# Mutations at the interface of an antibody Fv with a DUF433 domain-containing protein

The target is a bacterial DUF433 domain-containing protein.

Target sequence: MVDWRQHFTRDPNVCHGQLCAKGTRVLITNILDSLAEGATRDEILASYPSLRVEHVEAAMCYAAELAREESILPVTDL

Starting Fv, with the heavy and light chains each numbered sequentially: VH: QVQLVQSGAEVKKPGESVKVSCKASGYTSDYDSYHWVRQAPGQGLEWMGWIFLYSLSTQYNEKFKGRVTITADKSTSTAYMELSSLRSEDTAVYYCARRSGDDEYWGQGTTVTVSS VL: DIQMTQSPSSLSASVGDRVTITCKASQNVRDLLAWYQQKPGKAPKLLISSATNLQSGVPSRFSGSGSGTDFTLTISSLQPEDFATYFCQQNTPKSFTFGQGTKVEIK

Folding the sequences together gives this model.
């Protein structure tokens, strides 16, 4: 599993403190939203030419880690 | 820093195919993509598809899927667009564009005329 | 299948005028919107990427704004070299689509 922490940045001066792909201004949420909409890795890289394969892989690893955290899926009476 | 030179003008008959080349010179990257865009006389721009050089994967505008094939030869730094089953409506200038990070480079265009 | 609609289709203006061109997407394209300038017989030239990012070498009188579905290209003070046709393009991962173009002519 790729260590996603090495491929992200959270800098108040870049992307307003939101998680971005390191070395770019591309939000991690943009990568994840694109994947959720059915885009392939290569389609994402074609739209965001500053990205690298590692950024997309790291975003998926990050999402998997979040999905394991109980606090992301709060126990609610839905 | 990157120049794109396209092959020369073509005159074709309906039902034939055309293959346009786009040769890059200067610095290149495997993370670049080529895009093909056409423009009929007096009309707007129409995106045809792209090829991503890292994997050679392609994506086509659904309008042309089944008739268009985009390829690249990394050893010659050349991309190709082939359009089959030509119709008179395919008469246009065909452009290649190369996207490289924040930069974008365009070829000079190739006029393809389809007439009987 | 994201459709891009530009307004107006053409306009006449004088040197020094402020010119505004709009582009509407049929779906949310986030900030994945580019603006191109094209002069007769020439390839298109990228002016603005990601809705607002001015390309290197493009004069500061050009600016882009908007996100989601509604986008605007503004030329603050039209110059003789700005008479051209302008296109927006959405470039989301699934496919790319151009607007139909806006011709800016001398009055």

All structures and effects on binding described here come from computation, and none has been measured.

## CDR-H2 and the CDR3 loops

For heavy W50N, the computed result is unaltered binding to the target. Heavy Trp50 lies against target Asp42, Glu43 and Ala46, whereas asparagine only grazes Ala46. Heavy Gln59 also exchanges its hydrogen bond to target Glu43 for simple packing. The contacts do not explain why so large a ring is dispensable. The starting Fv remains the working design.

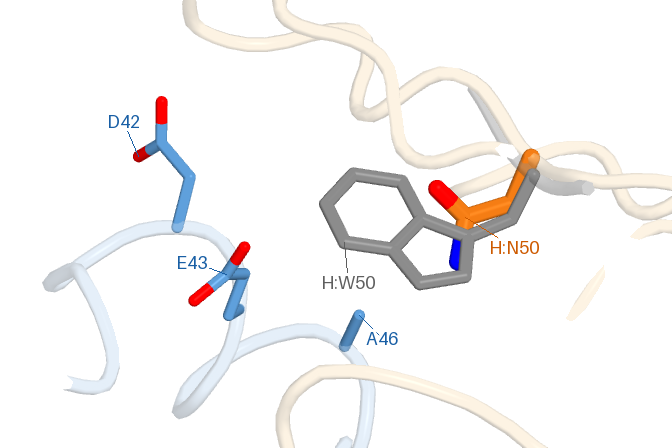
Heavy W50N beside target Asp42, Glu43 and Ala46, with the old side chain in gray, the new one in orange and target residues in blue. These views use one predicted model apiece and draw its polar contacts as dashes; the text goes by what most predictions agree on, which may be fewer bonds.

With heavy S55E installed, the Fv is predicted to be an equivalent binder. Serine hydrogen-bonds to target Asp42. Glutamate instead forms a salt bridge with target Arg41, but brings its negative charge close to Asp42, which also loses contact with heavy Trp50. Attraction and repulsion plausibly cancel, and the mutation is not carried forward.

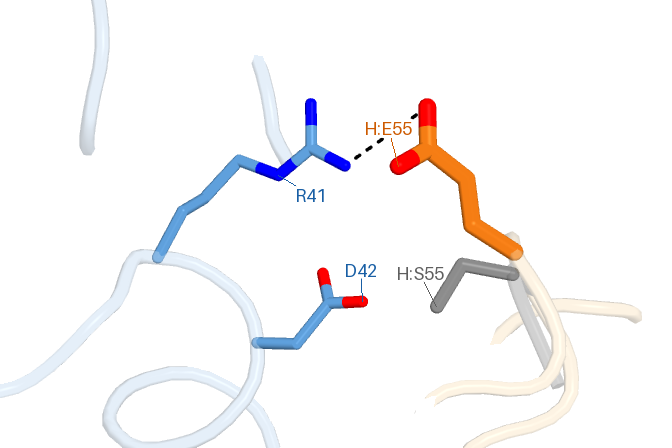
Heavy S55E with target Arg41 and Asp42.

With light K94R, the Fv is expected to bind just as before. Both side chains donate a hydrogen bond to the backbone of target Gly38, and arginine also rests against target Ala39. Either long, basic residue appears able to serve this part of CDR-L3, with the extra packing adding little. Lysine is retained.

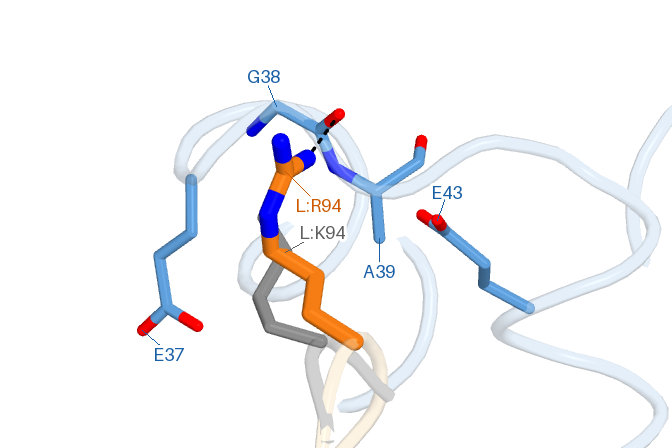
Light K94R with target Glu37, Gly38, Ala39 and Glu43.

If heavy G101Y is introduced, the predicted verdict for binding is no change. Heavy Gly101, in CDR-H3, makes only glancing contact with target Pro49. Tyrosine reaches further, hydrogen-bonding to the backbone of target Gly23 and leaning on target Ser50. These additions bring no evident benefit, perhaps because the loop gives up the conformational freedom of glycine. The working design is unchanged.

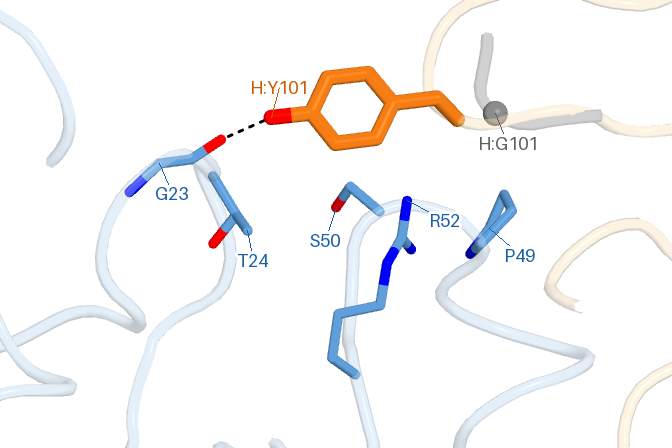
Heavy G101Y with target Gly23, Thr24, Pro49, Ser50 and Arg52.

Heavy S55F, when compared with the working design, produces looser modelled binding. The hydrogen bond to target Asp42 gives way to a ring lying across target Arg41, Asp42 and Val53, while light Asn53 gains a hydrogen bond to target Arg25. Since glutamate is tolerated here and phenylalanine is not, this charged helical surface probably prefers a polar partner to a nonpolar cover. Serine stays.

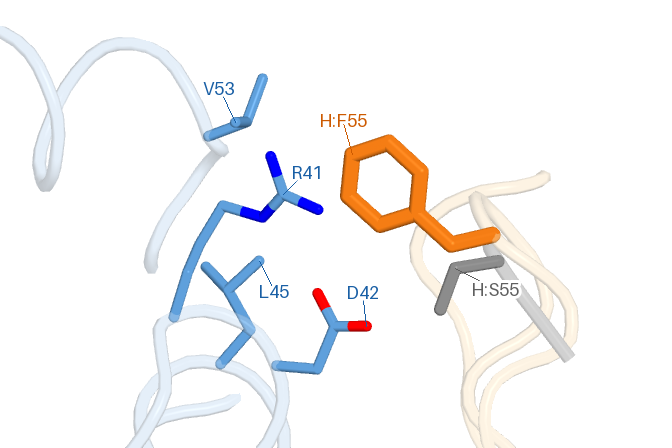
Heavy S55F with target Arg41, Asp42, Leu45 and Val53.

Versus the working design, the light N91H candidate is computed to bind equally well. Histidine keeps the main-chain hydrogen bond from this position to target Ser47 and adds a side-chain bond to that residue's backbone. However, light Thr92 loses its own backbone bond to the same serine, and heavy Gln59 settles against target Glu43. The result looks like a redistribution of similar interactions, and the candidate is set aside.

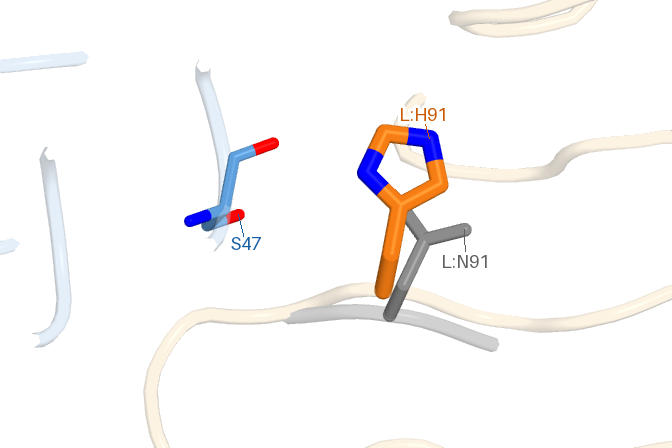
Light N91H with target Ser47.

## CDR-L2, CDR-H1 and the surrounding loops

For heavy S100Y together with light N53Y, the computed result is tighter binding. Neither original residue engages the target consistently. Light Tyr53 now lies against target Arg25, a pairing in which an aromatic face can favor the positive guanidinium group, while heavy Tyr100 only brushes target Pro49. Heavy Gly101 gains a main-chain hydrogen bond with the backbone of that proline. In exchange, heavy Arg99 loses its bond to the backbone of target Ala46, and light Pro93 parts from target Ile44. The benefit cannot be assigned to either mutation alone, and both enter the working design.

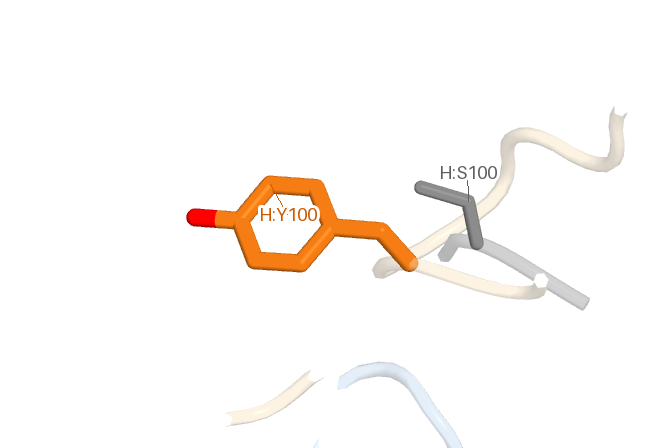
Heavy S100Y, with no target residue near enough to be drawn.

With heavy Y31E installed, the Fv is predicted to be a superior binder. Tyrosine at this CDR-H1 position rests against target Arg52 and Val53. Glutamate preserves that packing while adding a salt bridge to Arg52 and a hydrogen bond to the Val53 backbone. These polar interactions apparently outweigh the nearby like charge of target Glu54. The mutation is carried forward.

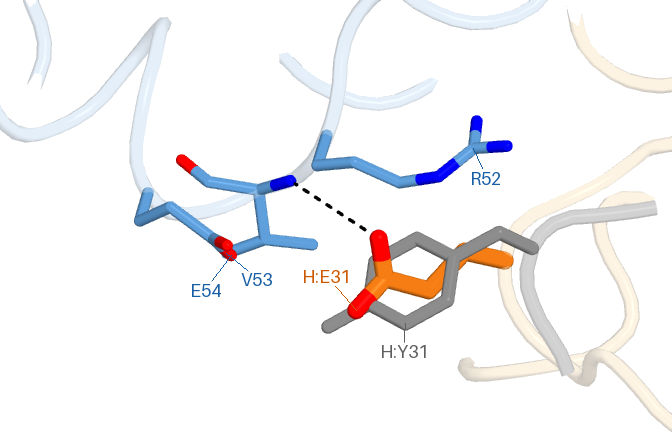
Heavy Y31E with target Arg52, Val53 and Glu54.

With heavy D32W and light P93H, the Fv is expected to bind less avidly. Heavy Asp32 forms a salt bridge with target Arg52, whereas tryptophan finds no lasting partner, although heavy Tyr100 now meets that arginine. Light Pro93 sits against target Ala39, Glu43 and Ser47. Histidine spreads more widely, hydrogen-bonding to target Ser34 and Ser47 and contacting Ala39, Glu43, Ile44 and Tyr48. The lost charge pair, or the loss of proline's rigidity, may outweigh these gains. Neither mutation is kept.

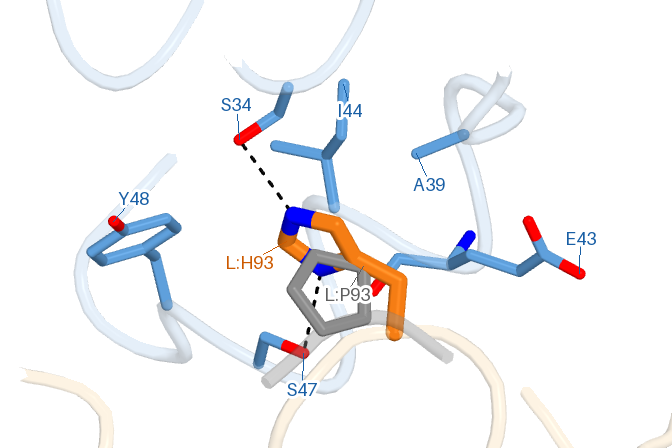
Light P93H with target Ser34, Ala39, Glu43, Ile44, Ser47 and Tyr48.

If heavy Y54A and light F96L are introduced, the predicted verdict is impairment. Heavy Tyr54 skims target Arg41 and light Phe96 rests on target Ala46, but neither smaller replacement stays in touch with the target. The hydrogen bond from heavy Gln59 to target Glu43 also disappears. Removing aromatic bulk probably loosens the fit around this helix, though the share of each mutation is unknown. Both rings are retained.

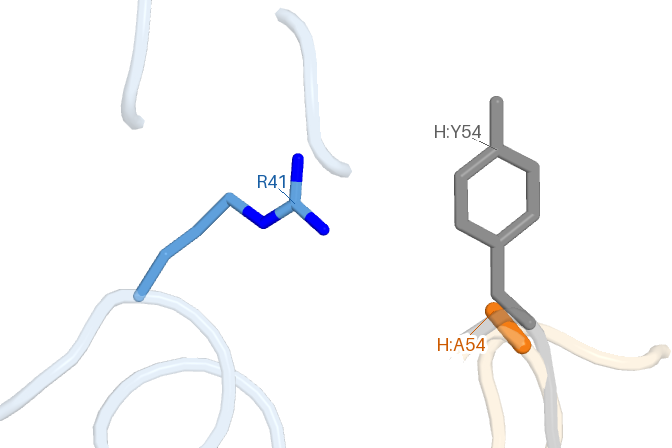
Heavy Y54A with target Arg41.

Light Y53R with light T92S, when compared with the working design, produces looser modelled binding. Arginine still contacts target Arg25, as the tyrosine does, but places positive charge beside positive charge. Light Ser92 preserves the main-chain hydrogen bond that threonine makes to target Ser47. Repulsion is therefore the likelier cause, although the mutations are not tested separately. The working design stands.

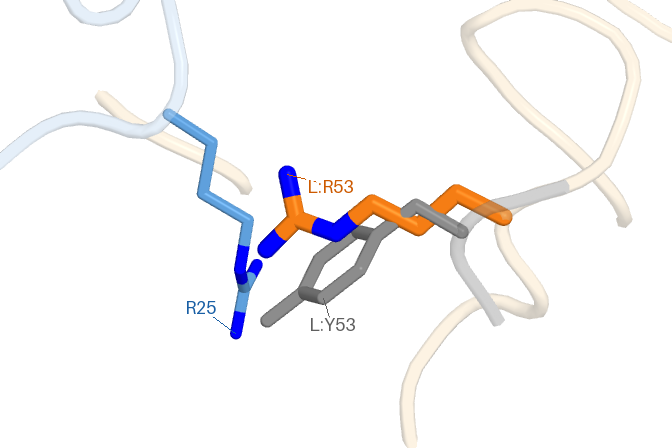
Light Y53R with target Arg25.

Versus the working design, the candidate carrying heavy D32N and heavy H35V is computed to bind worse. Neutral asparagine gives up the salt bridge to target Arg52, and valine loses the faint contact of histidine with target Ala46. Elsewhere, heavy Ser57 closes on target Asp42, and light Lys94 bonds to the target Gly38 backbone and pairs with target Glu43, without rescuing the candidate. Both replacements of heavy Asp32 suggest that its charge matters, but each comes with another mutation. The pair is dropped.

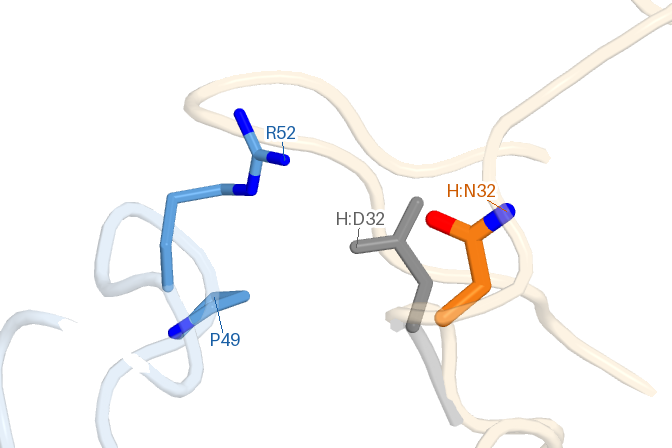
Heavy D32N with target Pro49 and Arg52.

For heavy S33V, the computed result is tighter binding. Serine scarcely reaches target Ala46, whereas valine fits against it, offering a compact nonpolar surface to the alanine methyl group. Heavy Phe52 also gains contact with target Val53, and light Lys94 regains its hydrogen bond to the target Gly38 backbone and forms a salt bridge with target Glu43. Better filling beside the helix may seat the whole Fv more closely. The mutation joins the working design.

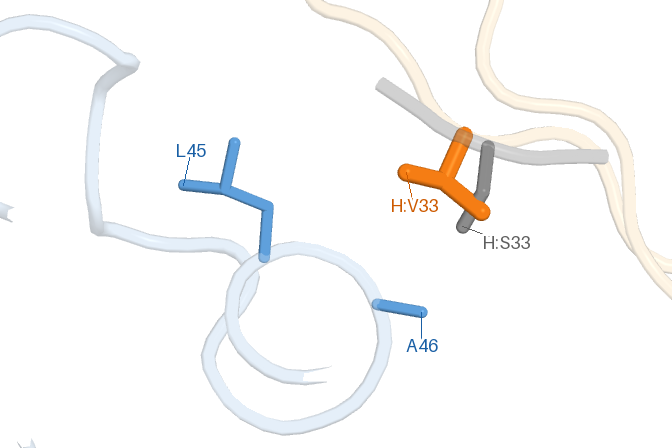
Heavy S33V with target Leu45 and Ala46.

## CDR-L1 and the contacts around target Pro49 and Val53

With light R30I installed, the Fv is predicted to be an equivalent binder. Light Arg30 hydrogen-bonds to target Ser34 and forms a salt bridge with target Glu37, while isoleucine makes no persistent contact. The contacts alone do not account for this tolerance; possibly these polar bonds only just repay the cost of displacing water. Arginine is retained.

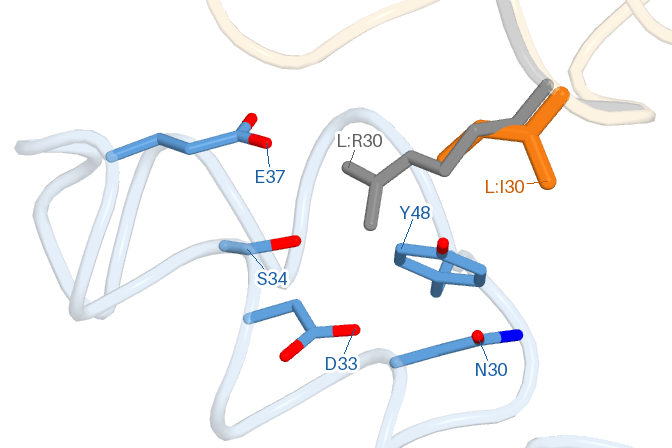
Light R30I with target Asn30, Asp33, Ser34, Glu37 and Tyr48.

With heavy E31L, the Fv is expected to bind less avidly. Leucine still touches target Arg52 but cannot form the salt bridge, and it loses both the packing and the backbone hydrogen bond at target Val53. Heavy Phe52 also withdraws from that valine. Because tyrosine and leucine both rank below glutamate, the carboxylate appears to supply something that bulk alone cannot. Glutamate stays.

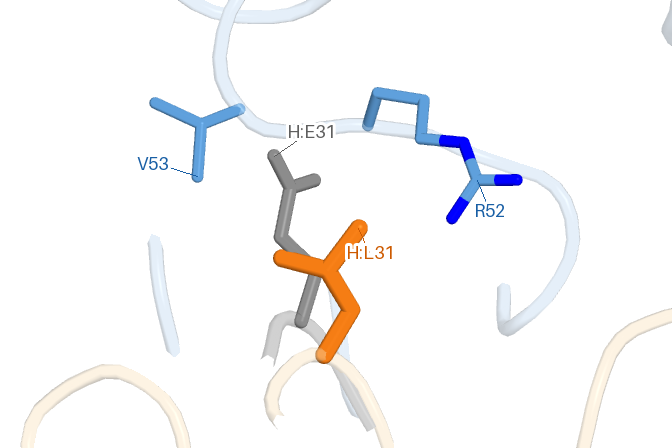
Heavy E31L with target Arg52 and Val53.

If heavy R99D and light T92A are introduced, the predicted verdict is impairment. Aspartate lies against target Pro49 just as arginine does, while light Ala92 loses the main-chain hydrogen bond to target Ser47 and remains only marginally in contact. That bond is also lost in light N91H without penalty, though there a new one replaces it. Either its uncompensated loss or the charge reversal in CDR-H3 could be responsible, and neither mutation is adopted.

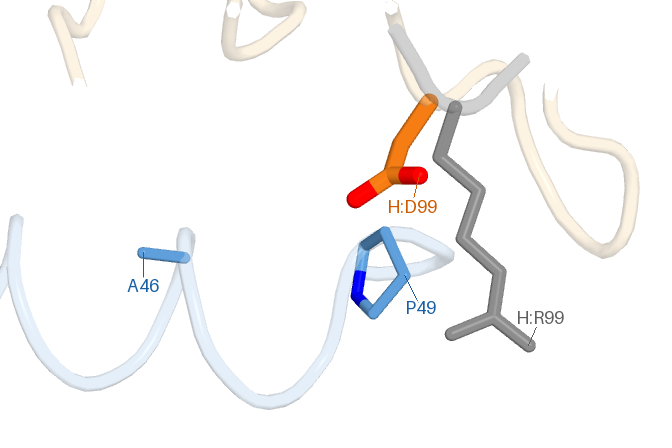
Heavy R99D with target Ala46 and Pro49.

Heavy F52H, when compared with the working design, produces looser modelled binding. Phenylalanine spans target Asp42, Leu45 and Val53, whereas histidine keeps Asp42 and Leu45 but falls short of Val53. Heavy Glu31 also loses its bond to the backbone of that valine, and heavy Tyr54 comes away from target Arg41 and Val53. The larger, less polar ring probably suits the leucine and valine better and helps to position its neighbors. Phenylalanine is kept.

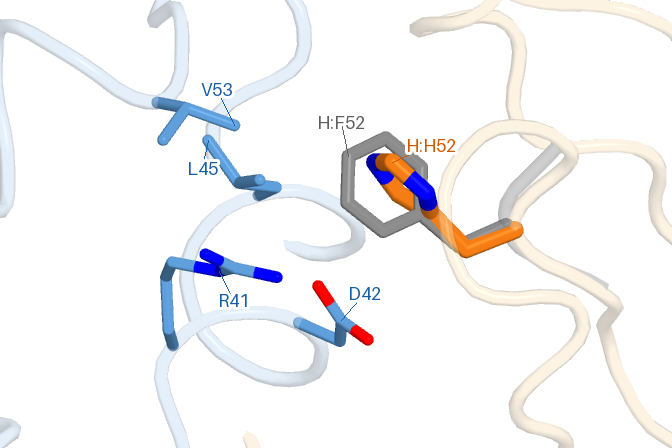
Heavy F52H with target Arg41, Asp42, Leu45 and Val53.

Versus the working design, the light R30M candidate is computed to bind equally well. Methionine gives up the bonds of arginine to target Ser34 and Glu37 and only grazes target Tyr48. Together with the isoleucine result, this suggests that the salt bridge here contributes little overall. The working design is unchanged.

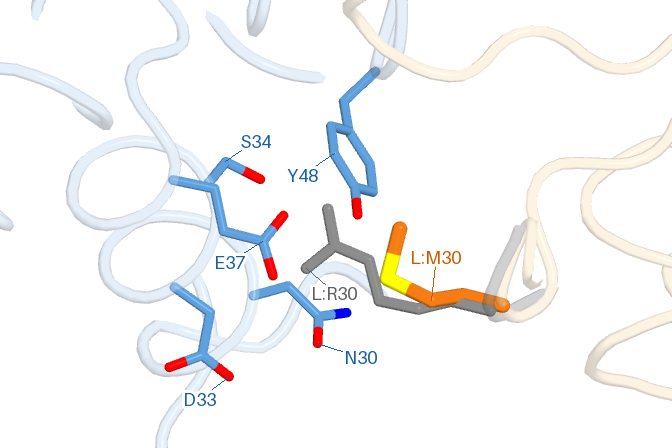
Light R30M with target Asn30, Asp33, Ser34, Glu37 and Tyr48.

## The interface as a whole

The best design carries heavy Y31E, heavy S33V, heavy S100Y and light N53Y. Its predicted binding is far better than that of the starting Fv, although confidence in the modelled interface is only moderate.

Best design: VH: QVQLVQSGAEVKKPGESVKVSCKASGYTSDEDVYHWVRQAPGQGLEWMGWIFLYSLSTQYNEKFKGRVTITADKSTSTAYMELSSLRSEDTAVYYCARRYGDDEYWGQGTTVTVSS VL: DIQMTQSPSSLSASVGDRVTITCKASQNVRDLLAWYQQKPGKAPKLLISSATYLQSGVPSRFSGSGSGTDFTLTISSLQPEDFATYFCQQNTPKSFTFGQGTKVEIK

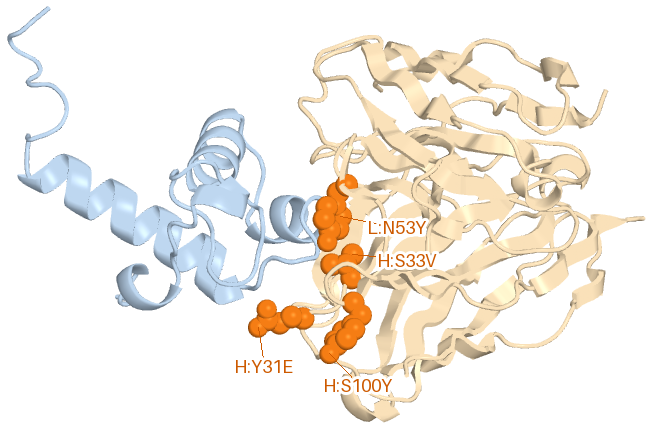
The whole final complex, with the target in pale blue, the Fv in pale orange and the side chains that differ from the start as orange spheres.

The predictions favor a binder that combines charge pairing at target Arg52 with close nonpolar packing on target Leu45, Ala46 and Val53. Single mutations give the clearest evidence. Heavy position 31 does best with glutamate, which reaches both the arginine and the adjacent backbone. Heavy position 33 prefers a compact hydrophobic valine to serine, and heavy position 52 prefers phenylalanine to histidine. Heavy position 55, facing target Arg41 and Asp42, is best kept polar.

With less certainty, because the evidence comes from paired mutations, the predictions also favor tyrosines at light position 53 and heavy position 100 and an acidic residue at heavy position 32. The same caution applies to keeping the rings of heavy Tyr54 and light Phe96, the charge of heavy Arg99 and the CDR-L3 backbone bonds to target Ser47. Light positions 30, 91 and 94 and heavy positions 50 and 101 tolerate the replacements tried, so a visible contact need not be an important one.

The changes to avoid, on these predictions, are removing acidic partners of target Arg52, placing positive charge beside target Arg25, replacing the polar contact at heavy position 55 with a nonpolar ring, and loosening the packing around target Val53.